The target was a glycine N-acyltransferase-like protein from Percomorphaceae.

Target sequence: MRVGKMRFDISHAPILKEVSSNRGINNRCYTAVRLLYLPDSTHLFKPAADSELESRISSLNLSHVDLVNTAWKFGGNKQGYRNIENLISNFPSCCITDGQGQPLSWILVYDYCALGLLYTLPEHRGKGYAKVLVSAMAKRLHSQGYPVYCFIEEENDTSYKLFKNLGFIEEPSYRAAWLEFNF

Starting minibinder sequence: ERRVRELNLDSEEEVAEVLRETAEEFLDLIEETGENLEMDVIIIRFRDEDGNLKYRARITISPDDDDN

The two are predicted to dock like this:
């Protein structure tokens, strides 16, 4: 049995269901994520500022691939390792470290340019790391002319509130969903 | 390995056409290769400097690449 998974705007579900029906392929649709973005106007952006934390921001490097892969919900395997290696090598990342350079919290950018893989070690949560990291990455991407956006699982209220408080807005016409094709 | 395609589109009709074509190509690729694949279709709506509604599509296909 072969499986194809497609993330798409749920408003287009009829098109995709027609494609699968014409081929006699079963499908199942999951509503998975909301799209949040910073508008082109930066007046809604409310970046978190903390000079101490900002002084501890650095980029991830290849010695951090195992750590990030292990913390990733869909990682911890060989495919995840290669995925994280590629992202760290080729796309922007930010982390906050302890005094010895060990990452305590980080954020990456997926190869499709969305913010993601935001994580803080459990014992270091509640210290404002995530909001500072999102703010720093958003500023970097914006200054480079990239759109600033992310996908947040519907059940993840913590991340949703975090991004909303920084000035991200939800695109109401876009609800990302997953469609699974089973051959 | 990864396939990424970016498009600028001018209407919902163009978006629908691209989505259908892309879905057909994706399913063809799975049938031809016998591999499990994932595709991510991100469509962002925005207004340009003249106020016209525009669409940016980014399409990423991620094959299972155990041989790399």
């Amino acid at each position: 049995m072969r499986v194809g998974k497609m993330r798409f705007d749920i408003s287009h579900a009829p098109i995709l269901k027609e494609v699968s029906s014409n081929r006699g392929i079963n499908n199942r649709c999951y509503t998975a994520v909301r799209l949040l973005y910073l508008p082109d106007s930066t007046h809604l952006f409310k970046p978190a500022a903390d000079s101490e934390l900002e002084s501890r921001i650095s980029s991830l490097n290849l010695s951090h691939v195992d750590l990030v892969n292990t913390a990733w919900k869909f990682g911890g395997n060989k495919q995840g390792y290669r995925n994280i290696e590629n992202l760290i090598s080729n796309f922007p990342s930010c982390c906050i470290t302890d005094g010895q350079g060990q990452p305590l919290s980080w954020i990456l950018v997926y190869d499709y340019c969305a913010l993601g893989l935001l994580y803080t070690l459990p014992e270091h949560r509640g210290k404002g790391y995530a909001k500072v990291l999102v703010s720093a990455m958003a500023k970097r991407l914006h200054s480079q002319g990239y759109p600033v956006y992310c996908f947040i699982e519907e059940e993840n209220d913590t991340s949703y509130k975090l991004f909303k408080n920084l000035g991200f807005i939800e695109e109401p016409s876009y609800r990302a969903a997953w469609l699974e094709f089973n051959f | 390995e990864r396939r990424v395609r970016e498009l600028n589109l001018d209407s919902e009709e163009e978006v629908a056409e691209v989505l259908r074509e892309t879905a057909e190509e994706f399913l063809d690729l799975i049938e031809e290769t016998g591999e499990n694949l994932e595709m991510d279709v991100i469509i962002i709506r925005f207004r340009d400097e003249d106020g016209n509604l525009k669409y940016r599509a980014r399409i990423t296909i991620s094959p299972d690449d155990d041989d790399n």

Every structure and binding outcome described here was predicted by computation, and none was measured.

In the first trial, after replacements E24Q and L27K, the binder was predicted to bind far more loosely than the starting design, which remained the reference. In its first helix, E24 had formed a salt bridge with target R23, and L27 had rested against target R23, F181 and F183. The variant could not be placed reliably, but losing an acid and adding a positive charge beside arginine and aromatic rings was plausibly costly.

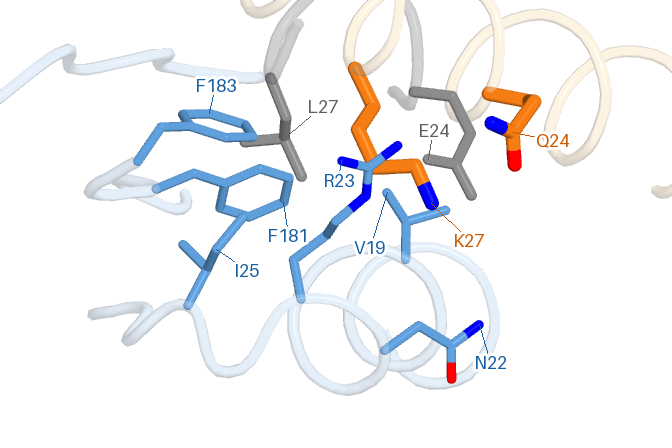
E24Q and L27K near target V19, R23, F181 and F183, with old side chains gray, new ones orange and target residues blue. Each close-up shows one of several predicted models, with close polar atoms joined by dashes; only those that persist from model to model count as bonds in the text.

When D28Q and N36F were introduced into the reference, binding was predicted to weaken. Helix residue 28 traded its salt bridge with target R23 for a hydrogen bond, and binder E24 also lost its bridge to that arginine. In the loop, F36 touched target R2 but gave up the asparagine's hydrogen bond to the backbone of target V3. Either loss of polar pairing could have mattered.

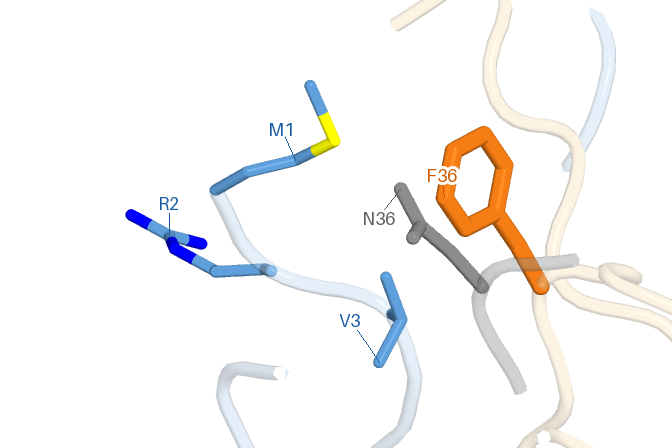
N36F with target M1, R2 and V3.

A23G and S62Y together seemed inconsequential for predicted binding, and neither was kept. Helix residue A23 had leaned on target V19, whereas glycine only grazed target M6, L16 and V19. Nearby, binder F26 and L27 gained contacts that may have compensated. Position 62, in the third strand, had no lasting contact as serine or tyrosine.

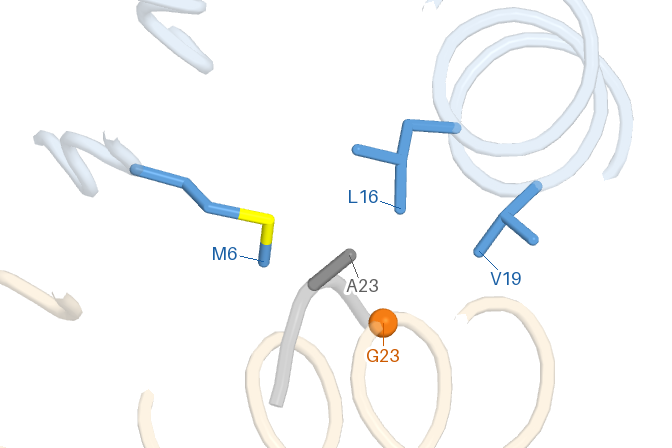
A23G with target M6, L16 and V19.

After V4E and E38I, the binder was expected to bind as before, and the reference stood. Position 4, in the first strand, stayed clear of the target, while position 38, in the second, met target W178 as either glutamate or isoleucine. A few contacts lapsed elsewhere, including the salt bridge from binder R2 to target D111, at no evident net cost.

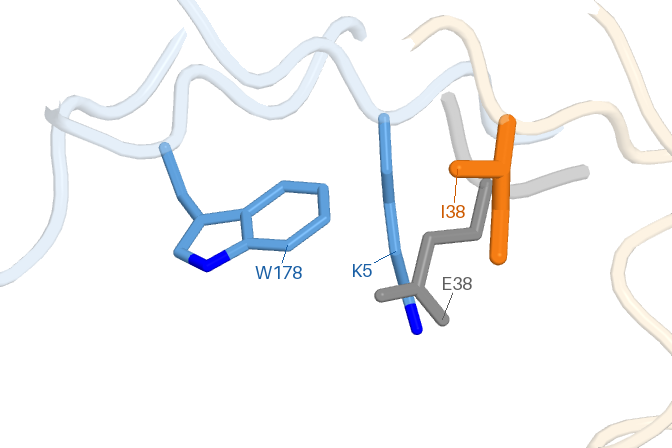
E38I with target K5 and W178.

With F26D and L27V in the helix, binding was expected to weaken. F26 had covered target G4, K5 and F181, next to the hydrophobic contacts of binder L27. No dependable bound structure emerged, so the explanation remained an inference: a charged aspartate and a shorter valine would cover this largely nonpolar surface poorly.

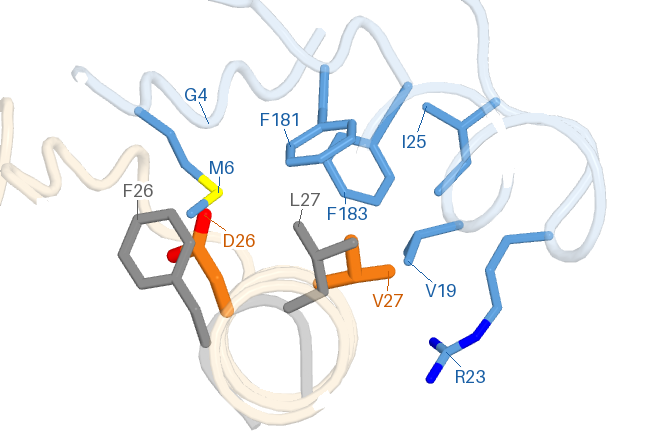
F26D and L27V with target G4, M6, R23, F181 and F183.

M39A and I44F, both in the second strand, appeared favorable to predicted binding, and this variant became the reference. Alanine preserved the backbone hydrogen bonds to target K5 and R7 and the contact with M6, which binder F26 now also reached. F44 added target Y37 to the isoleucine's contact with Y149. An aromatic ring plausibly suited these tyrosines, although the replacements were not tested separately.

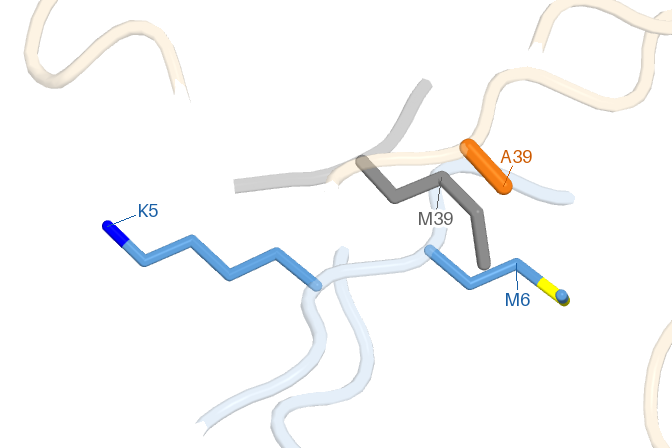
M39A with target K5 and M6.

After N36S and I42T, the binder was predicted to bind about as well as the reference, which was retained. Serine maintained the loop's hydrogen bond to the backbone of target V3. In the second strand, threonine still touched target L35 and Y149 but no longer F151. Small polar side chains thus seemed tolerated at both sites.

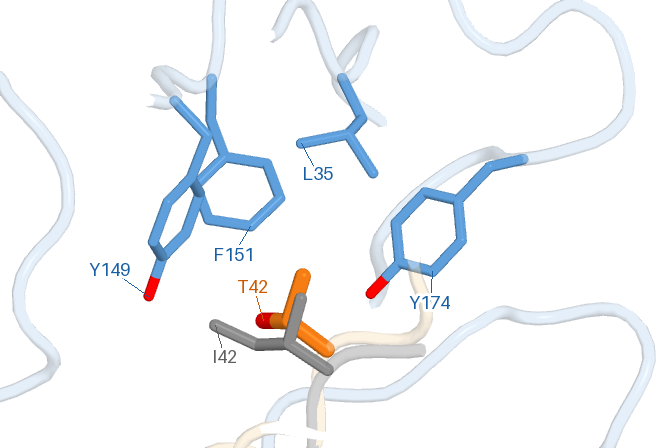
I42T with target L35, Y149, F151 and Y174.

When L19V, I42T, S62Y and D65I were introduced together, predicted binding improved greatly, and all were carried into a new reference. Binder V19 kept target H12 and L16 but lost I15, and T42 again lost target F151. Unlike in the third trial, Y62 lay against target D111 and Y112. In the terminal loop, D65 had sat near the like-charged target D111, whereas isoleucine contacted target R82 and N86. Relief of repulsion and added surface contact offered a reasonable explanation, though no single replacement could be credited.

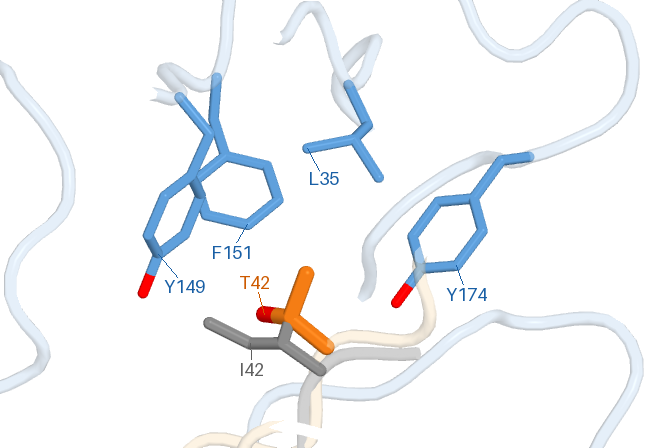
I42T with target L35, Y149, F151 and Y174.

A39W and N68V seemed strongly unfavorable to predicted binding. Tryptophan retained the strand's hydrogen bonds and its contact with target M6, and terminal residue 68 had no stable contact before or after. Binder R2, however, lost target F91 and D111, and binder D40 lost target Y112. The bulky ring may have shifted the binder, but the local contacts did not explain so large a decline.

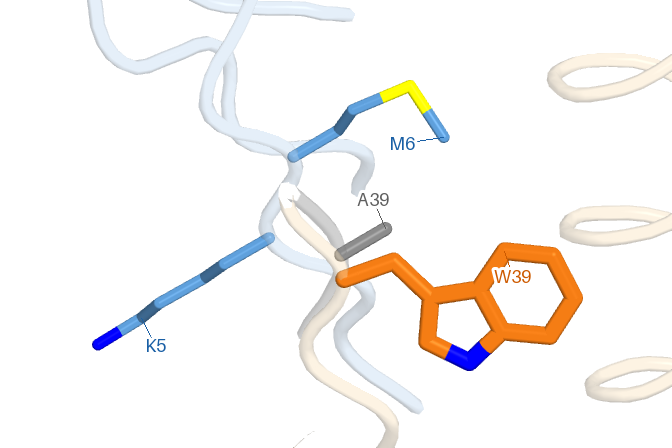
A39W with target K5 and M6, the old binder superimposed on the new pose.

After F26R and N68E, the binder was predicted to bind far more loosely. Arginine hydrogen-bonded to the backbone of target G4 and K5 but abandoned the phenylalanine's contacts with target M6 and F181. Binder N36 and L37 also lost their hydrogen bonds to target V3. Since position 68 remained out of contact, the loss of hydrophobic cover at 26 was the more plausible cause.

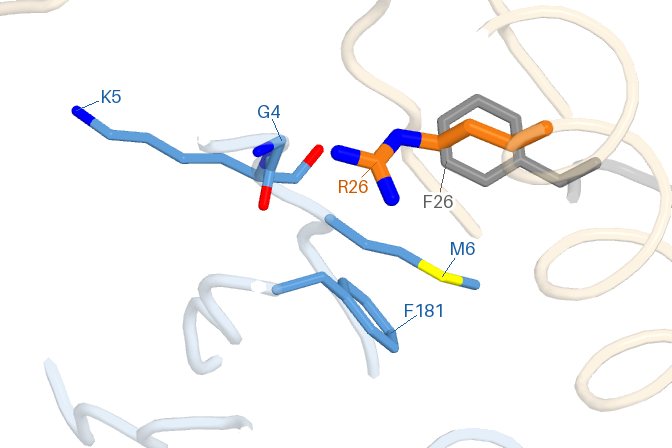
F26R with target G4, K5, M6 and F181.

With E31D and F44L introduced, binding was expected to weaken sharply. E31 in the helix had paired with target R23 and touched F183, and the shorter aspartate held neither. F44 had contacted target Y37, P147 and Y149, while leucine retained only the proline. Each replacement preserved charge or hydrophobicity, suggesting that reach and shape also mattered.

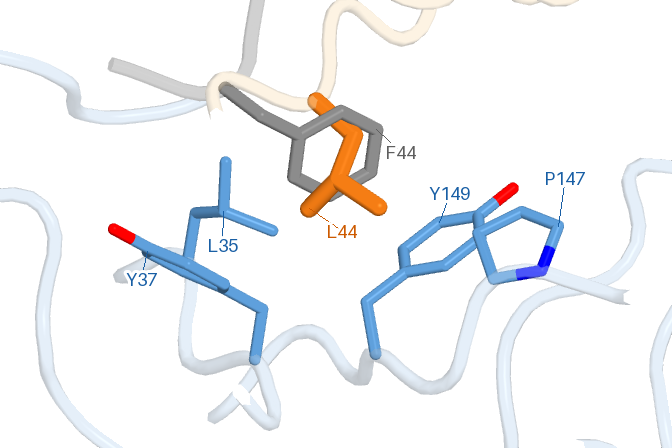
F44L with target L35, Y37, P147 and Y149.

V15Y and A39I appeared highly unfavorable to predicted binding. In the helix, tyrosine met target D9 and H12, where valine had only brushed H12. I39 kept the contacts of alanine, but binder F26 lost target M6 and binder A23 lost target V19. Either larger side chain might have disturbed the seating of the helix.

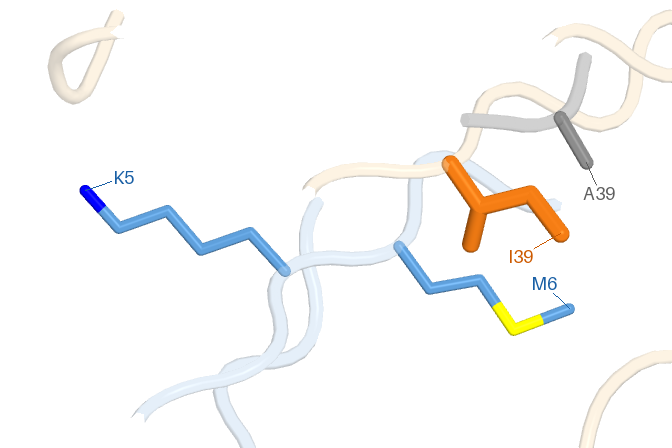
A39I with target K5 and M6.

After F26L, E38M, D64W and D66L, the binder was predicted to bind more loosely. Leucine at 26 kept target F181 but lost G4, K5 and M6. The other replacements added contacts: M38 with target W178, and loop residues W64 with target V3 and K5 and L66 with target N83. These gains apparently failed to offset the losses, which included the hydrogen bond from binder I43 to target Y174.

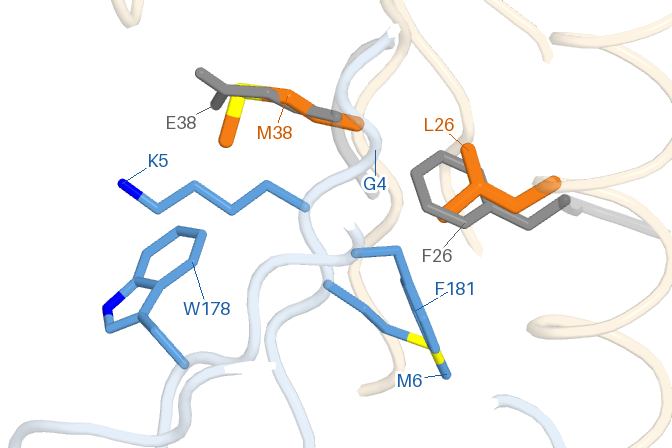
F26L and E38M with target G4, K5, M6, W178 and F181.

When R2E, N36D, A39L and I43F were introduced, predicted binding weakened greatly. Binder R2, near the amino terminus, had touched target F91 and hydrogen-bonded to the backbone of D111; glutamate did neither and may have been repelled by that acid. D36 and L39 preserved their predecessors' contacts, while F43 rested on target H12 and Y174 without the former backbone hydrogen bond. Binder F26 lost target M6 and F181, again suggesting crowding from position 39, though the causes could not be separated.

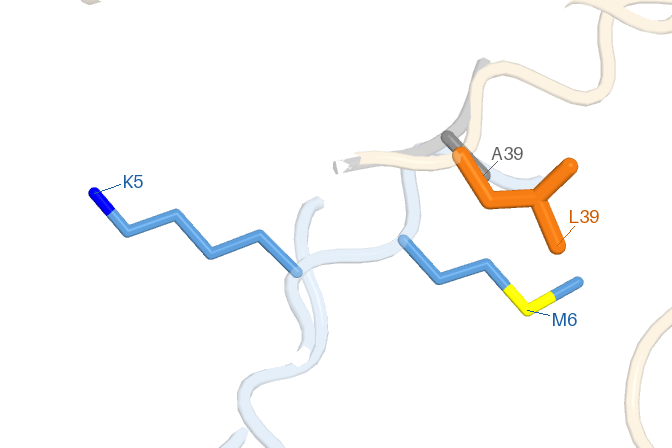
A39L with target K5 and M6, the old binder superimposed on the new pose.

E38I and D66A seemed favorable to predicted binding, and both entered the reference. Position 38 moved from target K5 to W178, a suitable partner for isoleucine, and binder D64 gained a salt bridge to K5. In the loop, alanine settled against target Q79, which aspartate had scarcely reached. E38I had made no evident difference alongside V4E, so the gain may have depended on D66A or on the intervening changes.

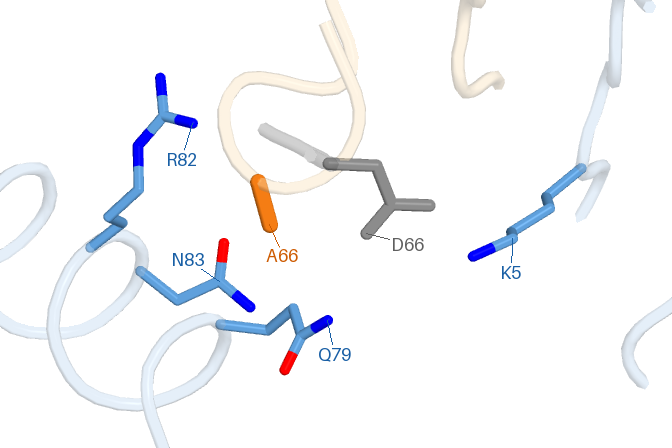
D66A with target K5, Q79, R82 and N83.

After D40N and R56K, the binder was expected to bind far more loosely. In the second strand, N40 still touched target R7 and Y112 but could not form the aspartate's salt bridge to R7. In the third, K56 maintained the arginine's bridge to the target's own D40. Hydrogen bonds to target Y174 and Y112 also disappeared. The missing charge at binder position 40 was the likelier cause, although it was not isolated.

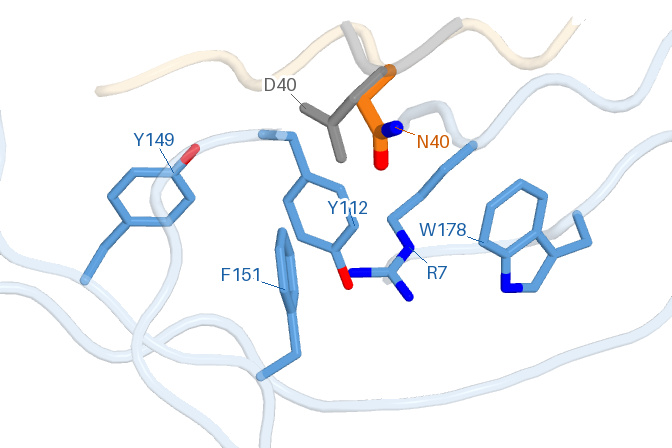
D40N with target R7, Y112, Y149, F151 and W178.

The best design was therefore the reference from the fifteenth trial, carrying L19V, E38I, M39A, I42T, I44F, S62Y, D65I and D66A. It had a confidently modelled interface and was predicted to bind far better than the starting design.

Final sequence: ERRVRELNLDSEEEVAEVVRETAEEFLDLIEETGENLIADVTIFRFRDEDGNLKYRARITIYPDIADN

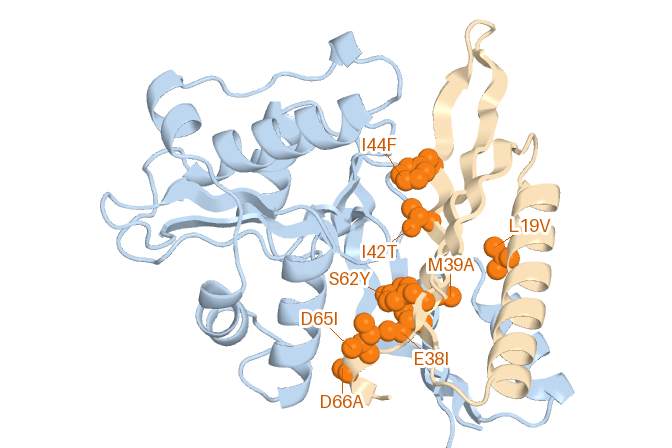
The final complex, with the target pale blue, the binder pale orange and side chains that differ from the start as orange spheres.

Overall, the predictions favored a binder whose strand, at positions 37, 39 and 41, paired with the backbone of target V3, K5 and R7, beside a helix presenting F26 and L27 to the hydrophobic surface around target M6, F181 and F183. They also favored alanine at binder position 39, an aromatic ring at 44 against target Y37 and Y149, and acids at 24, 28 and 40 facing target R23 and R7. Tyrosine at binder position 62 and nonpolar residues at 38, 65 and 66 accompanied predicted gains, while position 36 seemed to suit a small hydrogen-bonding side chain.

Because replacements always came in groups, each preference remained an inference. The predictions argued against charged residues at binder positions 26 and 27, leucine in place of F26 or F44, bulk at 39, shortening E31, neutralizing D40, and placing acids near target D111.